The target is a bacterial GAD-like protein, or possibly one domain of it. Its binding site combines helices, strands and loops, with many nonpolar side chains and some acidic ones.

Target sequence: MRGSKMLRDFKKEKEMPKEIIEKYKGQVLNEIIEIWKNYGLGNFLNGYLRVINPDDYKELVEETYFSGKESIPLFTTAFADVITWENNNI

Starting 64-residue minibinder: SEAAARVERVITIEVESENGPSALVLPFLRRDDDDPGVRPATARSERTGTEAPLKIIAFRRRRQ

Predicted complex (target, then binder):
């Protein structure tokens, strides 16, 4: 099926390291892995969302959030929110 | 017109997967005046129907 809402306005900043992709396989939905592989790190939706490297944000989340060691930060927003993944049993 | 906020906006991110096309569905993250520091949300795989819990951590409102 061809989608009309692909990440067409994605502005790539860097590749997601392959080590990170392998590290988090099976811990996040496969769609996240595909975004990392096909698009990498960057922003989309006119800068509203940013794909981030989870390891860059783990310390910040752990300082803020009790169960942060079990969370996987995936996106940030233009309003400085961090969207984390809570389910490690995908 | 009422508080039917669950009909709210979502962000659908379409992807190519090994098992064919799929989509990741995220809630649209709109800031309200009374946002808490951490809010629950849910992402969903459209292909599998699998739901994954998220947390939304708002750092702008942290003050000492």
């Amino acid at each position: 099926m061809r989608g009309s809402k692909m990440l067409r306005d994605f502005k790539k900043e860097k590749e997601m390291p392959k080590e990170i992709i392998e590290k988090y396989k099976g811990q996040v939905l496969n769609e996240i892995i595909e975004i990392w592989k096909n698009y990498g790190l960057g922003n989309f939706l006119n800068g509203y969302l940013r794909v981030i490297n989870p390891d860059d944000y783990k310390e910040l989340v752990e300082e803020t959030y009790f169960s942060g060691k079990e969370s996987i930060p995936l996106f940030t927003t233009a309003f400085a929110d961090v969207i984390t993944w809570e389910n490690n049993n995908i | 017109s009422e508080a039917a906020a669950r009909v709210e906006r979502v962000i659908t991110i379409e992807v190519e997967s090994e098992n064919g096309p799929s989509a990741l569905v995220l809630p649209f993250l709109r800031r309200d005046d009374d946002d808490p520091g951490v809010r629950p949300a849910t992402a969903r795989s459209e292909r599998t129907g699998t739901e994954a819990p998220l947390k939304i951590i708002a750092f702008r409102r942290r003050r000492q």

All structures and outcomes here are computed predictions, and no experiment supports them.

## Mutant 1

Problem: What happens when two loop residues near the binder's C-terminus become leucine, through F59L and R62L?

Solution: The mutant comes out ahead in the prediction and becomes the current lead. Like the phenylalanine, L59 rests against target L60, T64 and V82 and makes a backbone hydrogen bond with A80, so a ring seems unnecessary. Neither residue at 62 has a steady contact, and the two mutations' effects cannot be separated.

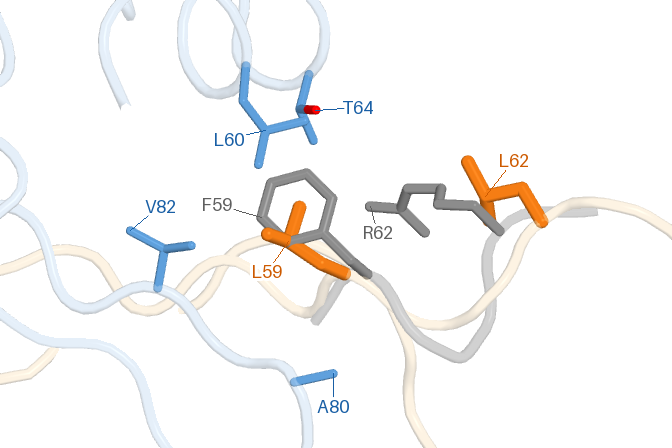
F59L and R62L, with old side chains gray, new ones orange, and target L60, T64, A80 and V82 blue. Throughout, dashed lines are the polar contacts of just the one model drawn; the text counts only contacts that most of the models share.

## Mutant 2

Problem: How does L54Y, on the binder's fourth strand, fare?

Solution: It brings a large predicted loss. The leucine lies against target I83, T84 and W85, whereas the mutant has no reliable placement. Tyrosine may be too bulky or too polar for this spot.

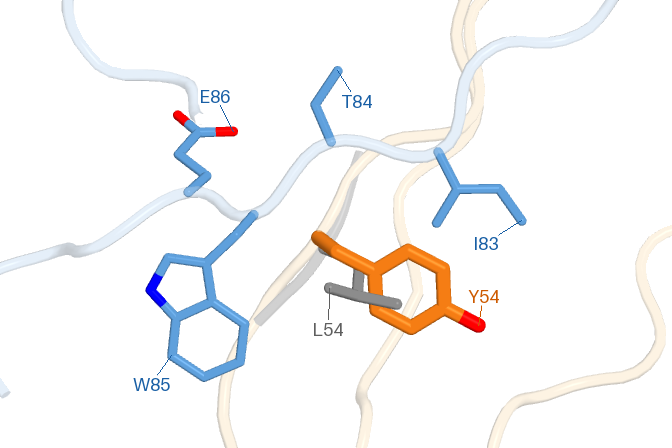
L54Y beside target I83, T84, W85 and E86.

## Mutant 3

Problem: What do T12F and I13Y in the first strand, S17Y in a loop and V38W in the third strand do together?

Solution: They come out far behind in the prediction. In the current lead, I13 meets target L7, I35 and F44, while T12 grazes target M6, S17 meets target E34 and V38 meets target Y65. The mutant cannot be placed with confidence. Crowding by the rings is plausible, but no single mutation can be blamed.

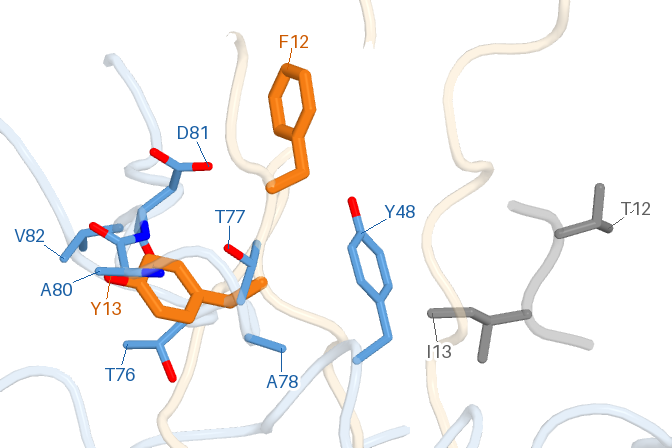
I13Y and T12F, laid onto the earlier design's pose, with target Y48, T76, T77 and D81.

## Mutant 4

Problem: What follows from pairing T12M in the first strand with I57F in the fourth?

Solution: A large predicted loss follows, leaving the pose uncertain. Binder T12 only brushes target M6, but I57 touches target T64 and Y65 and pairs its backbone with V82. A ring might disturb that pairing, though I57F is not tested alone.

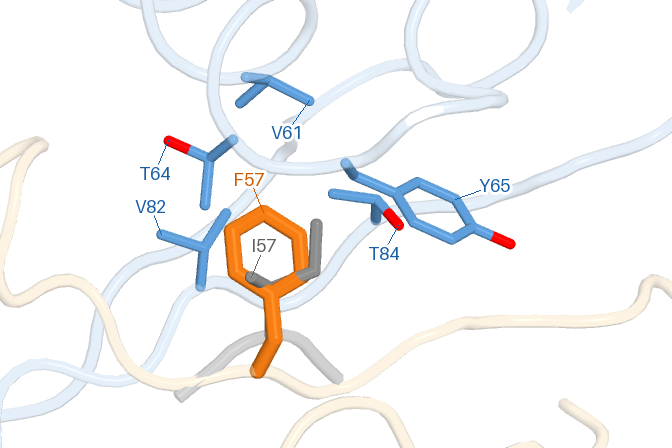
I57F among target V61, T64, Y65, V82 and T84.

## Mutant 5

Problem: How does the first strand respond to a proline, E14P?

Solution: This is a predicted gain, and E14P is carried forward. The glutamate hardly reaches target Y39. Proline nestles against target K5, M6 and L7, and its backbone hydrogen-bonds to Y39. Its compact ring probably suits this target loop. Elsewhere, binder R31 gains a salt bridge with target D81.

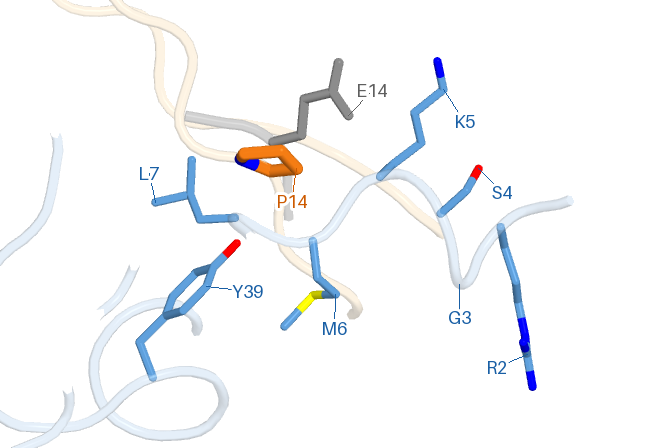
E14P with target K5, M6, L7 and Y39.

## Mutant 6

Problem: What does I57T do in the fourth strand?

Solution: It puts the design far behind in the prediction. Isoleucine contacts target Y65 and bonds to the V82 backbone, while the mutant finds no dependable pose. Threonine branches similarly but is smaller and polar, suggesting that nonpolar surface matters here.

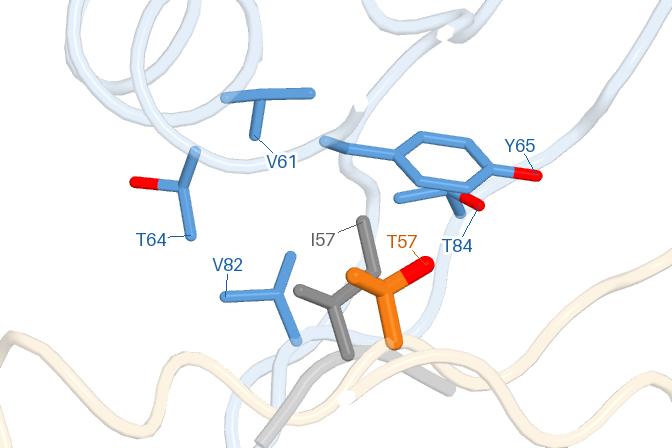
I57T near target V61, Y65, V82 and T84.

## Mutant 7

Problem: How do the strand mutations E16T, S22Q and L26E combine with L62I in the last loop?

Solution: The result is a large predicted loss, with no trustworthy pose. Beforehand, binder E16 and S22 hydrogen-bond to target N38 and E31 respectively, and binder L26 and L62 touch target F75 and T64. Placing a charge against F75 is one possible cause.

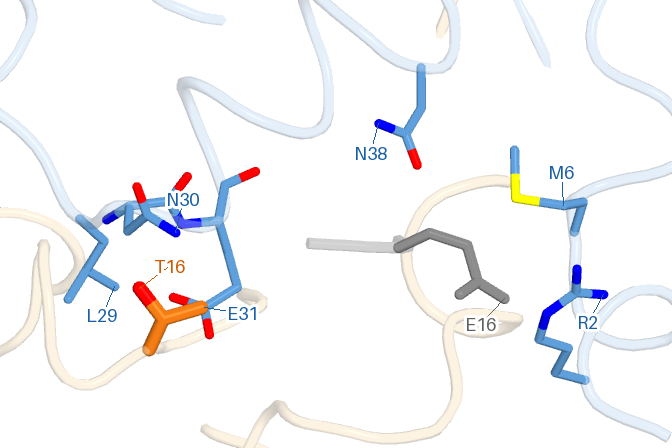
E16T, laid onto the earlier design's pose, with target R2, M6, E31 and N38.

## Mutant 8

Problem: What comes of replacing two loop arginines through R30T and R31Y?

Solution: The prediction is about level, so the current lead stays. Position 30 loses only a faint contact with target Y48. Binder Y31 trades the salt bridge with target D81 for a hydrogen bond and leans on target F79, perhaps an even exchange.

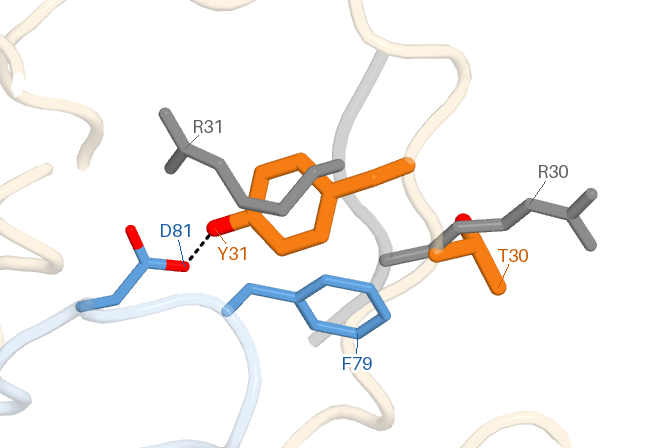
R31Y and R30T with target F79 and D81.

## Mutant 9

Problem: Where do I11Y, L24R and R44K in the strands, plus R60K in a loop, leave the design?

Solution: It comes out far behind in the prediction and has no settled placement. Binder I11 had covered target L45, Y48 and L49, and binder L24 had met target E31, I32, I35 and F75. The two arginines had only marginal contacts, so disruption of those largely nonpolar patches is the likelier explanation.

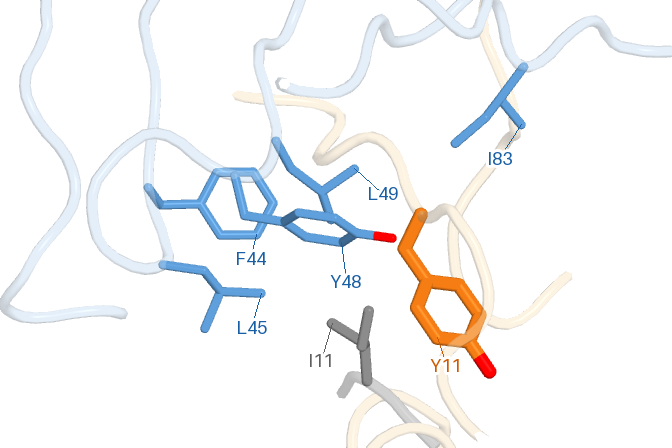
I11Y, laid onto the earlier design's pose, with target F44, L45, Y48, L49 and I83.

## Mutant 10

Problem: What is the effect of D33E and D35E in a loop, with I57L and A58N in the fourth strand?

Solution: Together they yield a predicted gain, and all four are kept. Binder L57 retains the backbone bond to target V82 and the contact with Y65, and adds packing against V61, V82 and T84. Positions 33 and 35 have no steady contact, and 58 still only skims target A80 and D81. Leucine's shape may fit better, although its contribution is not isolated.

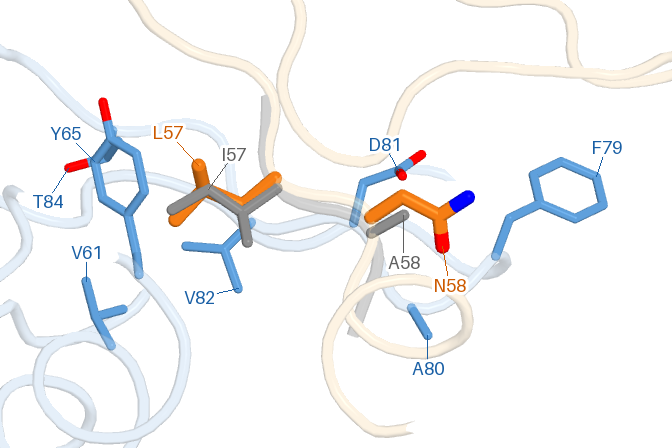
I57L and A58N with target V61, Y65, D81, V82 and T84.

## Mutant 11

Problem: What if T12V in the first strand accompanies the reversions L57I, N58A and L62R?

Solution: The predicted loss is large. Binder L57 had engaged target V61, Y65, V82 and T84, while the other three positions made only light contact. The mutant lacks a credible pose. Since I57, A58 and R62 all occur in the starting design, the contacts do not explain so steep a drop.

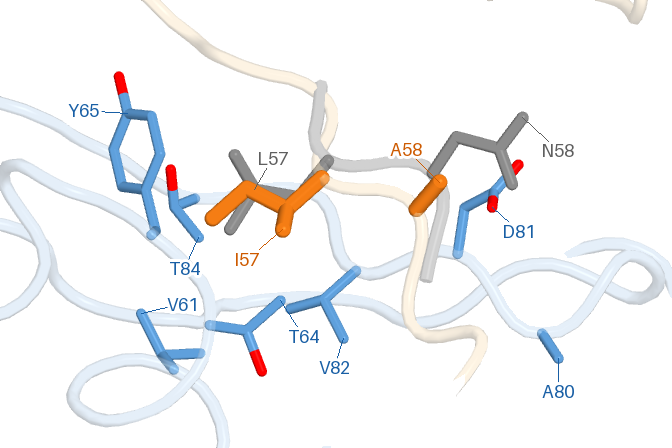
L57I and N58A with target V61, Y65, D81, V82 and T84.

## Mutant 12

Problem: How do P40E in the third strand and R47K in the following loop compare with the current lead?

Solution: They leave the prediction essentially unchanged and are not kept. Neither residue at 40 holds a target contact, and both arginine and lysine at 47 just brush target E31.

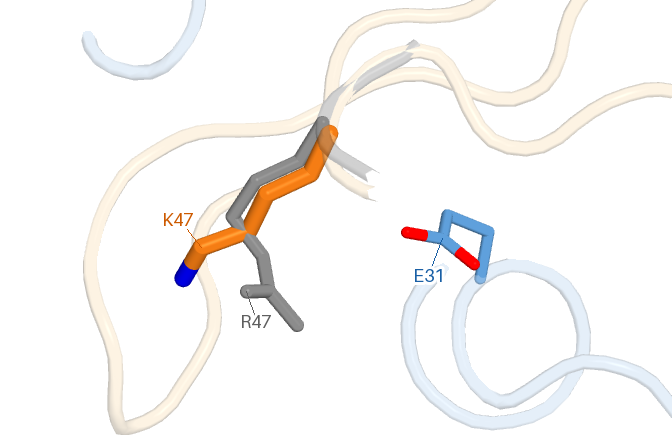
R47K beside target E31.

## Mutant 13

Problem: What does L54D do to the fourth strand's fit?

Solution: The mutant falls far behind in the prediction. Leucine sits against target W85, and with aspartate no convincing pose emerges. Taken with L54Y, this suggests a need for a medium-sized nonpolar side chain.

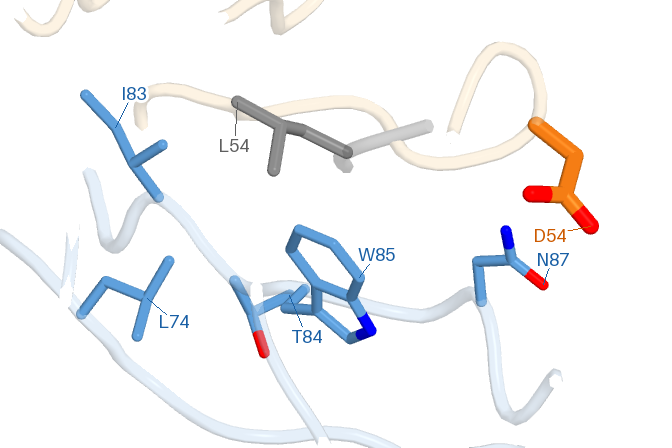
L54D, laid onto the earlier design's pose, with target L74, I83, T84 and W85.

## Mutant 14

Problem: What happens when P27V removes a proline from the second strand?

Solution: It comes out ahead in the prediction and joins the current lead. Neither residue steadily contacts the target, so the effect seems indirect, perhaps because valine suits a strand better. Binder R9, V15 and F28 gain contacts with target Y48, E31 and I83 respectively, while binder L29 loses its hold on target Y48 and I83.

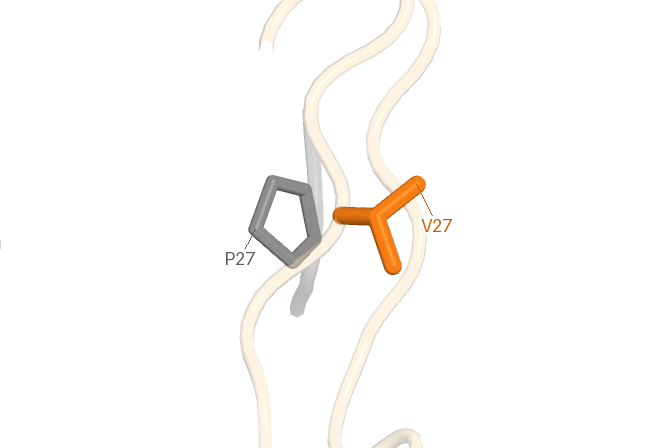
P27V, with no target residue close enough to be drawn.

## Mutant 15

Problem: How does a positive charge in the third strand, S45K, fare?

Solution: It gives a predicted loss. Serine hydrogen-bonds to target E31, whereas lysine forms a salt bridge with it and also touches target L29. However, binder V15 and S22 lose packing against E31, and binder L24 loses target F75. The longer side chain may unsettle its neighbours.

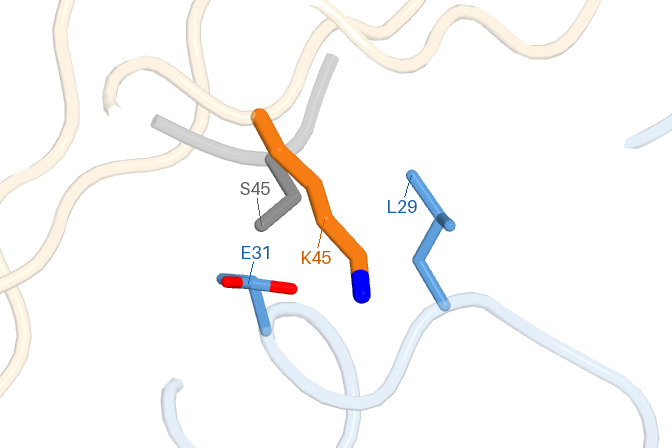
S45K with target L29 and E31.

## Mutant 16

Problem: What does shortening a first-strand side chain through I13V change?

Solution: The prediction is roughly even, and I13 stays. Both residues contact target I35, Y39 and F44, with valine touching L7 in place of F75. This patch appears to accept either.

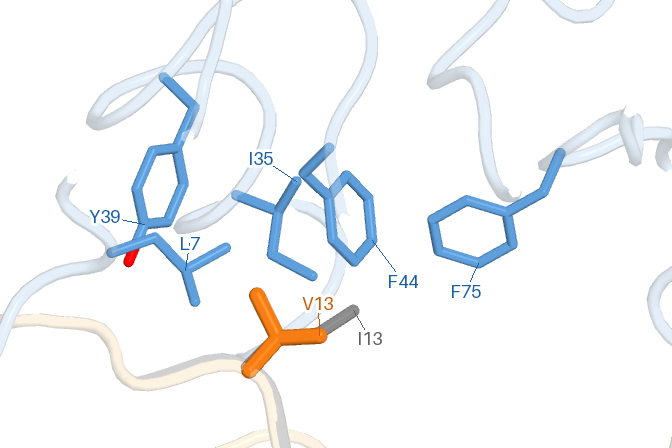
I13V among target L7, I35, Y39, F44 and F75.

## The resulting design

The best design carries E14P, P27V, D33E, D35E, I57L, A58N, F59L and R62L. It comes out far ahead of the start in the prediction, with a confidently modelled interface.

Final sequence: SEAAARVERVITIPVESENGPSALVLVFLRRDEDEPGVRPATARSERTGTEAPLKILNLRRLRQ

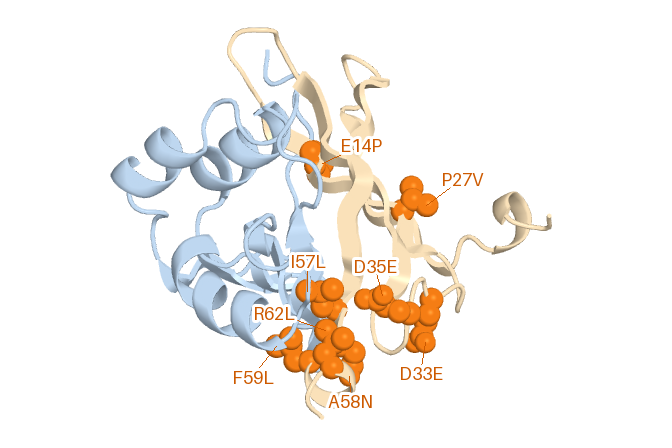
The final complex, with the target pale blue, the binder pale orange, and side chains that differ from the start as orange spheres.

The predictions favor a binder whose backbone at 53, 55, 57 and 59 pairs with target E86, T84, V82 and A80. Leucines suit this stretch: binder L54 against target I83 and W85, L57 against target V61 and Y65, and L59 against target L60 and V82.

They also favor aliphatic side chains at binder 11, 13, 24 and 26 to cover target I35, F44, L45 and F75. Proline is preferred at 14, where it meets a target loop, and valine at 27. Serines at 22 and 45 supply hydrogen bonds to target E31.

The predictions argue against tyrosine or aspartate at 54, threonine at 57 and lysine at 45, despite its salt bridge. Aromatic rings at 11, 13 or 57 and charges at 24 or 26 also look unfavorable, though that evidence comes only from combined mutations.